Q: What is the target?

A: A DUF2170 family protein from Sphingomonas, or possibly one domain of it: MTDIWTVRSLKAALDSSAPVRAGEFTPRIVEGADPVLLVTMHHHGDLELFVNVSEAQISASVLLWPCDEQDDRAAFNEFLLKSQQLVPLSNFGIGSVDGRDYYELFGELATSSPLDTVVIELNTLAQNAIDAATDLRHAQIPAA

Q: The starting binder is this 64-residue miniprotein: MSSSRYADRDEIRKAFKKLLRLPRDPDTTEAEIVRLLKKNPGLFEFLRDYFPDFAAKYLEAVLS

This is the structural model for those sequences.
């Protein structure tokens, strides 16, 4: 028998966890047809992570910056695809919000993952997002 | 294929960050790139695999 999270059971478990009680991050349910967790990472600049929970996986994601900021989007996309293997526990993607494309980082876990594994993913994703904004957003990338 | 050839991804990532932070002065940056790649052969190997046009510019200098 495999215990799996729901959005609500994960929220409840996180609320009782040491990091949340210590104020390191705060989960909130955003209601809708498919409820999600919005996790505010207080130790990572109040960065907001979106956590989707399904039977197959927990998916955590964060928006980075608009894709249209890049002068040569195709070259930058290829750079991200080639280099993302160096980023632990996170991958780059493109998400659309109100008709505008943003680079995003995301991570995926089995829905049965232990709570501590989920906490590691949230912290790792948040730090990787800060590092991406610091190191990549305005970088001159190597020619392919 | 790519993951099995890179002995320490954390060290490559750190070196890659240094590369990306170098100033955009071509005269100064070229010498610093060569120094960085000589000190970080894992990064150079990664660049030869995935960014061969970039790596080719420095191959002779790095190997000298």
């Amino acid at each position: 028998m495999t215990d799996i999270w729901t959005v609500r059971s994960l929220k409840a478990a996180l609320d009782s966890s040491a990091p949340v009680r210590a104020g390191e991050f705060t989960p909130r349910i955003v209601e809708g047809a498919d409820p999600v967790l919005l996790v505010t990472m207080h130790h990572h600049g109040d960065l907001e992570l979106f956590v989707n929970v399904s039977e197959a996986q927990i998916s955590a994601s964060v928006l980075l910056w608009p894709c249209d900021e890049q002068d040569d989007r195709a070259a930058f996309n290829e750079f991200l695809l080639k280099s993302q293997q160096l980023v632990p526990l996170s991958n780059f993607g493109i998400g659309s919000v109100d008709g505008r494309d943003y680079y995003e980082l995301f991570g995926e876990l089995a829905t049965s993952s232990p709570l501590d594994t989920v906490v590691i993913e949230l912290n790792t994703l948040a730090q990787n997002a800060i590092d991406a904004a610091t190191d990549l957003r305005h970088a001159q990338i190597p020619a392919a | 294929m790519s993951s099995s050839r890179y002995a320490d991804r954390d060290e490559i990532r750190k070196a890659f960050k240094k590369l990306l932070r170098l100033p955009r002065d071509p005269d100064t940056t070229e010498a610093e790139i060569v120094r960085l790649l000589k000190k970080n052969p894992g990064l150079f190997e990664f660049l030869r695999d995935y960014f061969p046009d970039f790596a080719a510019k420095y191959l002779e200098a790095v190997l000298s």

Where does it sit?

A: Against two helical stretches of the target, around Leu86 and Asp135, with their adjoining loop and tail. Residues numbered up to 64 are the binder's; higher ones are the target's. All structures and binding effects here are predicted, not measured.

Q: In which direction do Arg13Tyr, Phe16Arg and Phe51Trp together push predicted binding?

A: Downward. Originally, Arg13 pairs with target Asp131, while both phenylalanines rest on Phe79 and Pro142. The variant has no reliable pose, so no edit can be singled out. The starting design remains the incumbent, the best so far.

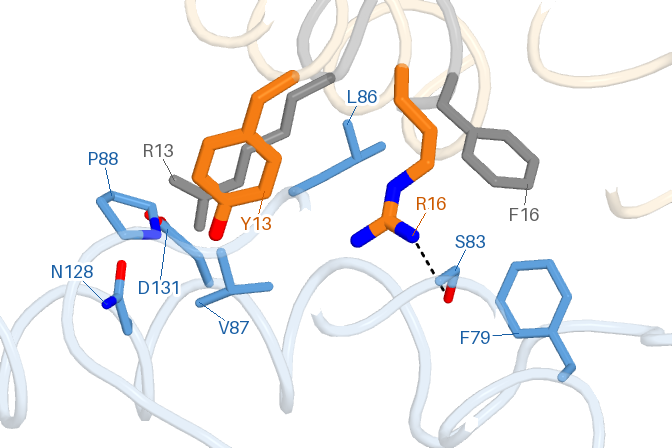
Arg13Tyr and Phe16Arg near target Phe79, Leu86 and Asp131, with old side chains gray, new ones orange and target residues blue. Each close-up shows one of several predicted models, with close polar atoms joined by dashes; some don't hold up in repeat predictions, and the text doesn't count them.

Q: Do Arg9Phe, Pro52Met and Phe54Tyr disrupt the modelled association?

A: Yes, it is disrupted. In the incumbent, Arg9 hydrogen-bonds to target Gln85's backbone, Pro52 grazes Ala144 and Phe54 lies on Pro142. Phenylalanine cannot make arginine's bond, but with three edits and an uncertain pose, the cause is unresolved.

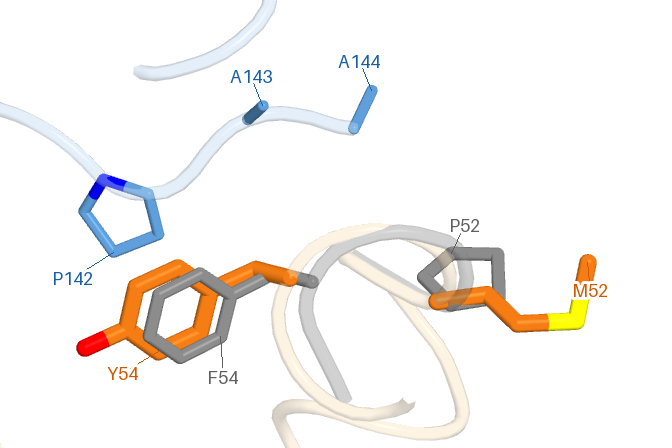
Phe54Tyr and Pro52Met beside target Pro142, Ala143 and Ala144.

Q: Would Leu20Ala be preferred over the incumbent?

A: No, the incumbent is predicted to bind better. Leu20, in the binder's first helix, packs against target Phe79 and Ala139. The variant cannot be placed with confidence; alanine is probably too small to cover that hydrophobic patch.

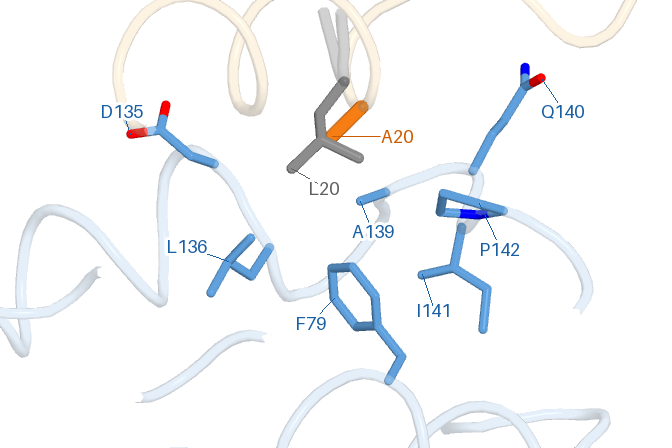
Leu20Ala near target Phe79, Leu136 and Ala139.

Q: With Tyr6Phe, does the binder become less sticky?

A: No, it is predicted to be about equally sticky. This loop tyrosine only brushes target Gln85, and phenylalanine makes no lasting contact. Arg9's bond to Gln85 also goes, at little apparent cost. The incumbent stays.

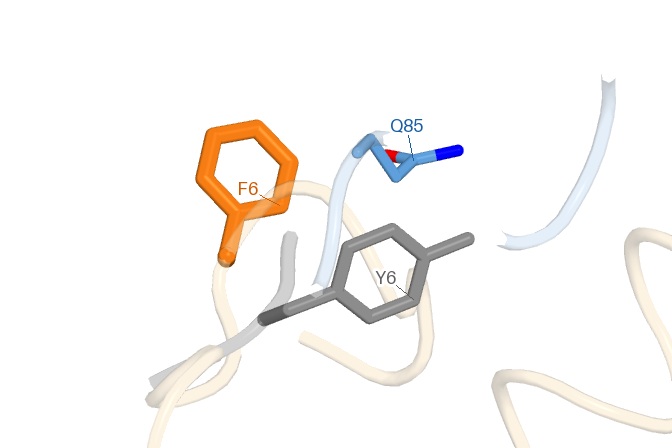
Tyr6Phe beside target Gln85.

Q: Is binding lost with Tyr6Leu, Arg13Met and Phe51Val?

A: Yes, predicted binding declines sharply, and no trustworthy pose emerges. Methionine lacks Arg13's polar groups, and valine offers less surface than Phe51 for target Phe79, Lys82 and Pro142, but the edits' effects cannot be separated.

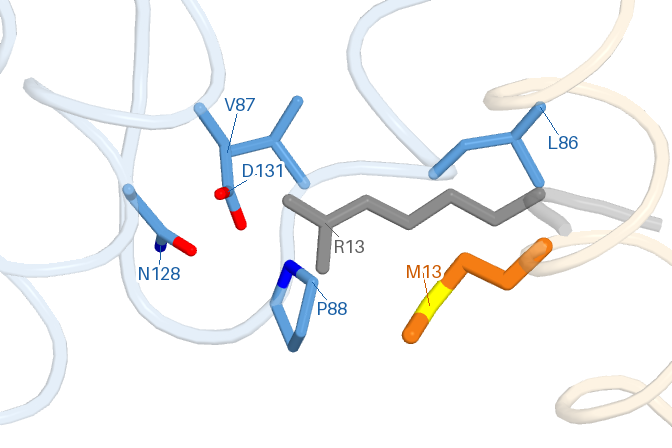
Arg13Met near target Leu86, Asn128 and Asp131.

Q: Which way do Lys17Ile, Leu20Tyr and Tyr50Glu push predicted binding?

A: Far downward. Isoleucine cannot form Lys17's salt bridges to target Asp131 and Asp135, tyrosine adds bulk near Phe79, and glutamate replaces a ring lying on Lys82 and Gln85. Any could contribute; the pose is too uncertain to say.

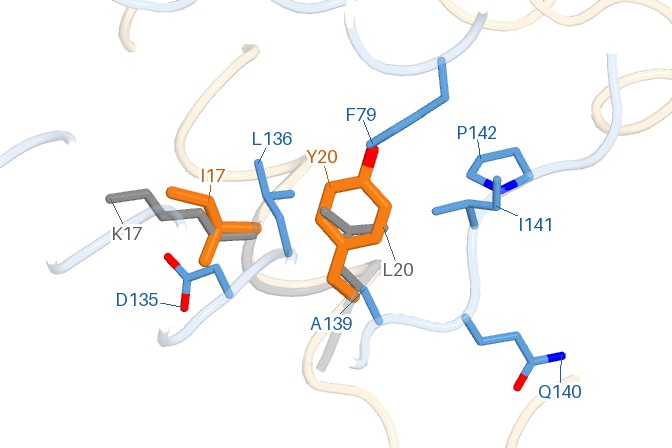
Leu20Tyr and Lys17Ile near target Phe79, Asp135 and Ala139.

Q: Does Phe16Ile disrupt association?

A: No, predicted association is essentially unaffected. Isoleucine only skims target Phe79 and Leu86, where the ring was well packed, while binder Phe46 gains contact with Ser83. The ring seems dispensable, but the edit is not kept.

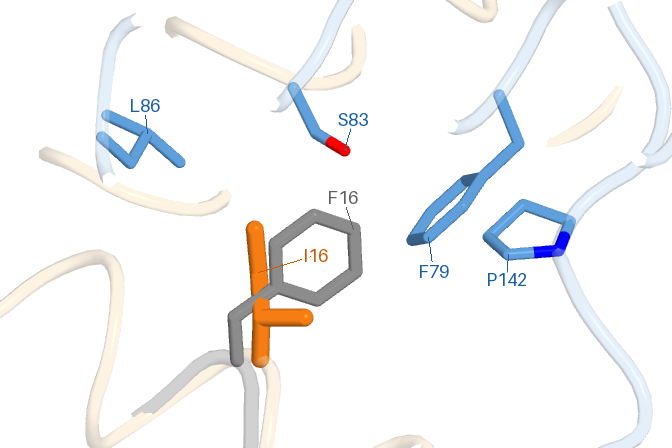
Phe16Ile among target Phe79, Ser83, Leu86 and Pro142.

Q: Would Pro23Leu be preferred for engaging the target?

A: Yes, it is predicted to bind better and becomes the incumbent. Pro23 has no stable contact, whereas leucine lightly touches target Gln140 and Pro142. Binder Leu20 takes over Pro142 from Phe16, and Arg24 packs on His138. Removing a proline may let the first helix settle against the tail.

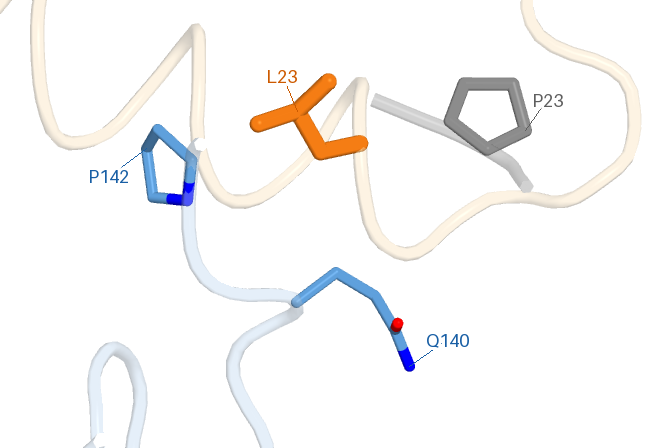
Pro23Leu near target Gln140 and Pro142, with the old binder laid onto the new pose.

Q: Is the Arg21Lys variant less sticky?

A: No, its modelled stickiness is about the same. Arg21's salt bridge to target Asp135 vanishes and lysine finds no regular partner, suggesting that this pairing adds little. Arg21 stays.

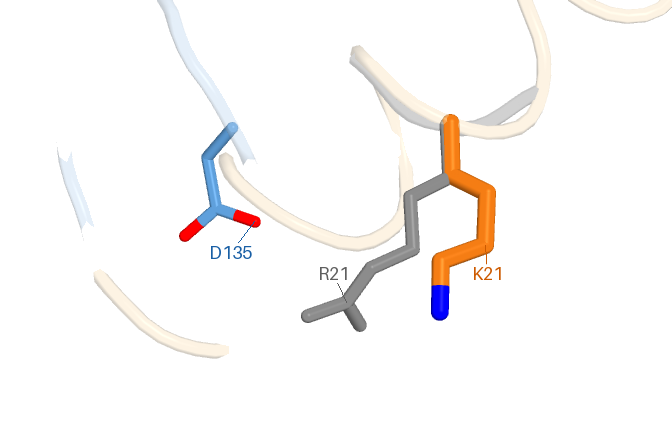
Arg21Lys beside target Asp135.

Q: Is binding lost with Arg13Tyr alone?

A: No, the prediction is a gain, and the edit is kept. Tyrosine gives up the hydrogen bond to target Asn128 and the salt bridge to Asp131 but still covers Leu86, Val87 and Pro88. A broad ring probably suits that nonpolar surface. The first round's decline may therefore reflect its companion edits, although that binder also had Pro23.

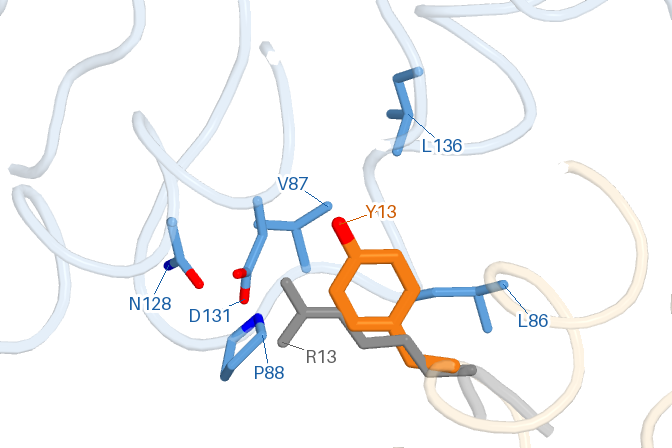
Arg13Tyr near target Leu86, Val87, Pro88, Asn128 and Asp131.

Q: In which direction does Lys17Arg push predicted binding?

A: Upward, giving a new incumbent. By this round, lysine forms a salt bridge only with target Asp131. Arginine bridges Asp135 too and packs against Leu136, presumably because its wide, charged tip can span both carboxylates.

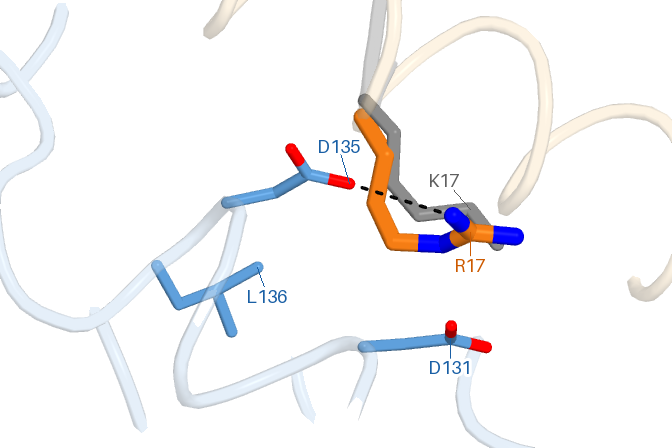
Lys17Arg with target Asp131, Asp135 and Leu136.

Q: Do Phe16Tyr, Tyr50Asn and Asp53Glu disrupt association?

A: No, predicted association is promoted, and all three carry forward. Tyr16 trades packing on target Phe79 for packing and a hydrogen bond with Ser83. Asn50 retains the hydrogen bonds to Lys82 and Gln85 with a smaller side chain. Glu53 lies on Ala143 and Ala144, as aspartate does. The credit belongs to the set.

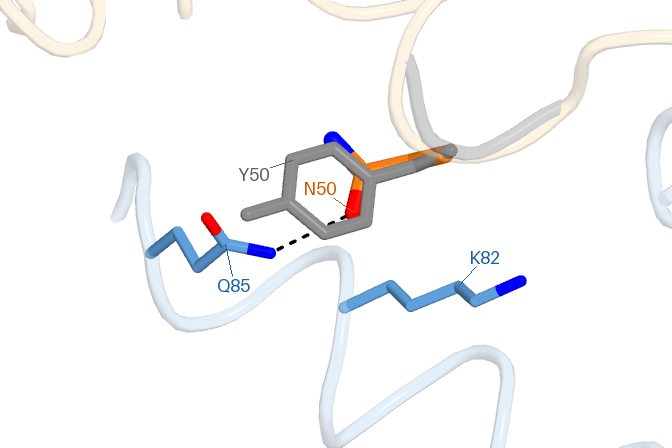
Tyr50Asn beside target Lys82 and Gln85.

Q: Would Tyr13Ile be preferred over the incumbent?

A: No, the incumbent is expected to bind far better. Isoleucine still meets target Leu86 and Pro88 but misses Val87. Binder Arg17 and Leu20 also slip off Leu136, and Leu20 off Ala139. Hydrophobicity alone seems insufficient; the reach that arginine and tyrosine share may help seat the helix.

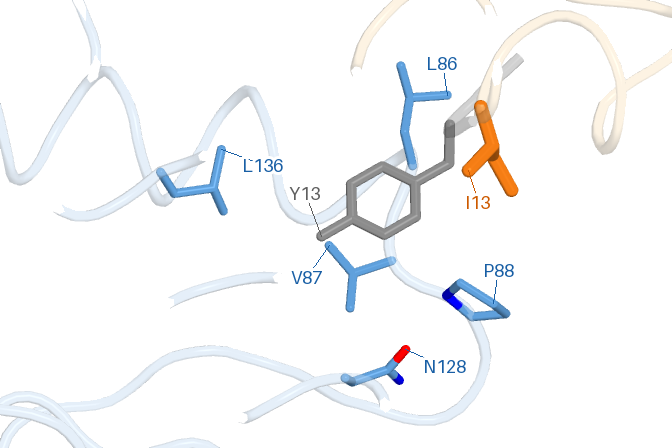
Tyr13Ile near target Leu86, Val87, Pro88 and Leu136.

Q: Does Asp10Gly leave the binder less sticky?

A: No, predicted stickiness hardly changes. Aspartate just grazes target Pro88, so glycine probably has little to lose. Binder Arg9 gains packing on Leu86 while some tail contacts fade. Asp10 is retained.

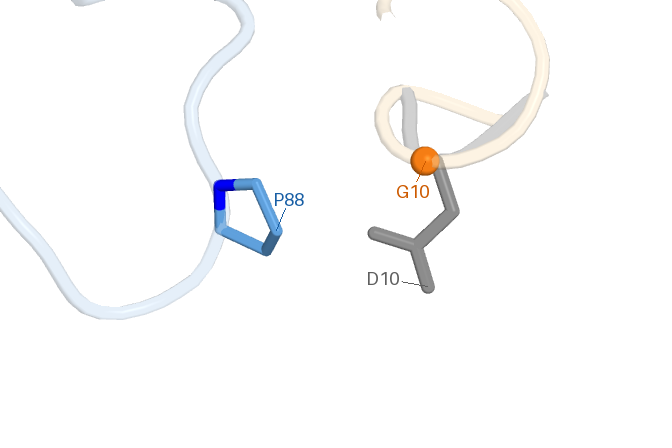
Asp10Gly beside target Pro88.

Q: Is binding lost with Phe46His?

A: Yes, modelled binding declines. Phe46, in the binder's third helix, packs against target Lys82, Gln85 and Leu86. Histidine loses Lys82, and its smaller, more polar ring is probably a poorer cover for Leu86.

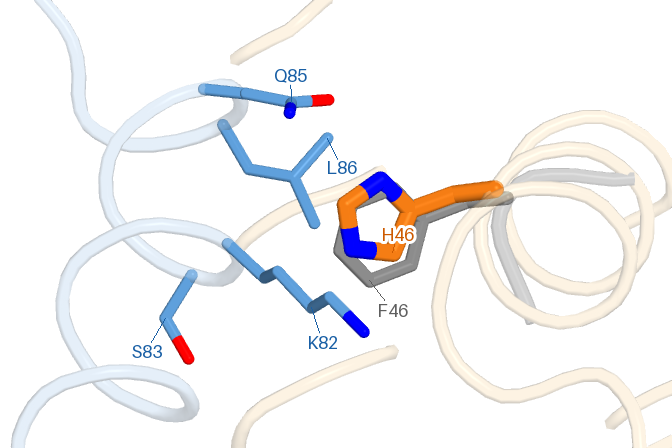
Phe46His near target Lys82, Gln85 and Leu86.

Q: Which way does Tyr16Asp push predicted binding?

A: Steeply downward. Aspartate touches target Leu86 but loses Ser83, and binder Arg17 and Leu20 leave Leu136. Since phenylalanine and isoleucine are tolerated without the hydrogen bond, the likelier problem is a short, charged side chain in nonpolar surroundings.

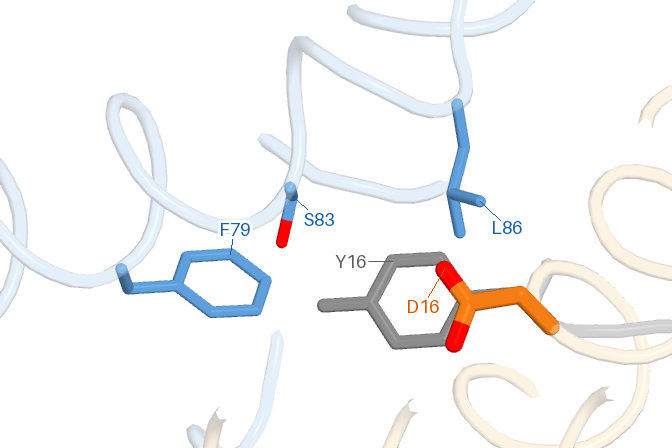
Tyr16Asp among target Phe79, Ser83 and Leu86.

Q: Does Leu23Met disrupt association?

A: No, computed association is about unchanged. Methionine packs more fully on target Gln140 and Pro142 without clear benefit, which fits the idea that removing proline matters more than these contacts. Leu23 stays.

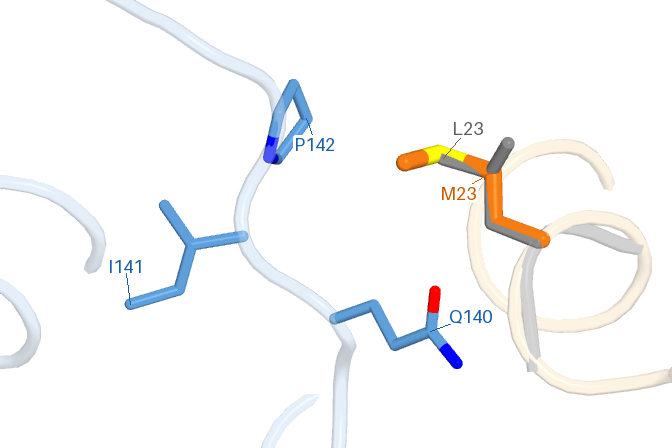
Leu23Met beside target Gln140, Ile141 and Pro142.

Q: Would Phe54Lys be preferred?

A: No, the incumbent is predicted to bind better. Lysine, in the binder's fourth helix, keeps target Pro142 but loses the packing and backbone hydrogen bond with Ala143. Neighboring Pro52 and Glu53 also shed contacts, so the ring may help hold the target's tail in place.

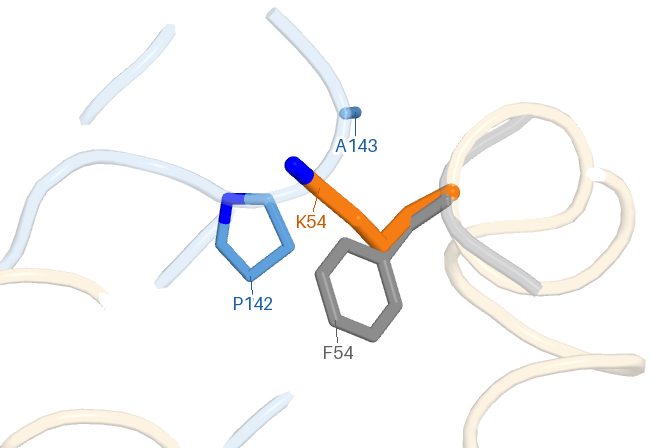
Phe54Lys beside target Pro142 and Ala143.

Q: Which design is best overall?

A: The one carrying Arg13Tyr, Phe16Tyr, Lys17Arg, Pro23Leu, Tyr50Asn and Asp53Glu. It is predicted to bind far better than the start, with a confidently modelled interface: MSSSRYADRDEIYKAYRKLLRLLRDPDTTEAEIVRLLKKNPGLFEFLRDNFPEFAAKYLEAVLS

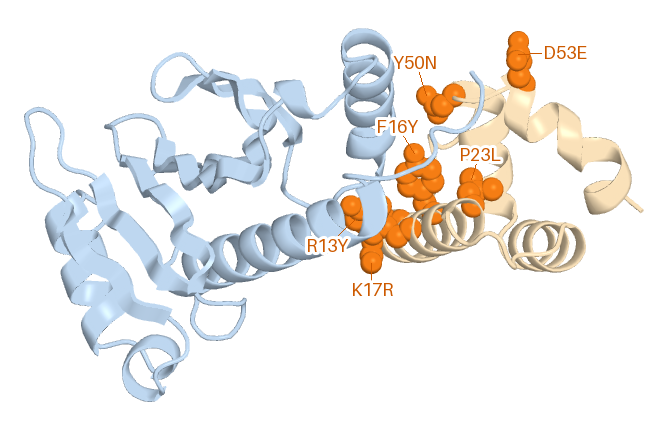
The final complex, with the target pale blue, the binder pale orange and side chains that differ from the start as orange spheres.

Q: What does this target want from a binder?

A: The predictions favor broad nonpolar cover around target Leu86: tyrosine at binder position 13, an aromatic or hydrophobic residue at 16, and phenylalanine at 46. They favor arginine at 17 for Asp131 and Asp135, leucine at 20 for Phe79 and Leu136, leucine or methionine at 23, and phenylalanine at 54 for the tail. Phe51 and Asn50 line the patch around Lys82, though neither is tested alone. Positions 6, 10 and 21 tolerate the single edits tried.

The predictions disfavor shrinking the side chains at 13 or 20, proline at 23, and putting aspartate at 16, histidine at 46 or lysine at 54.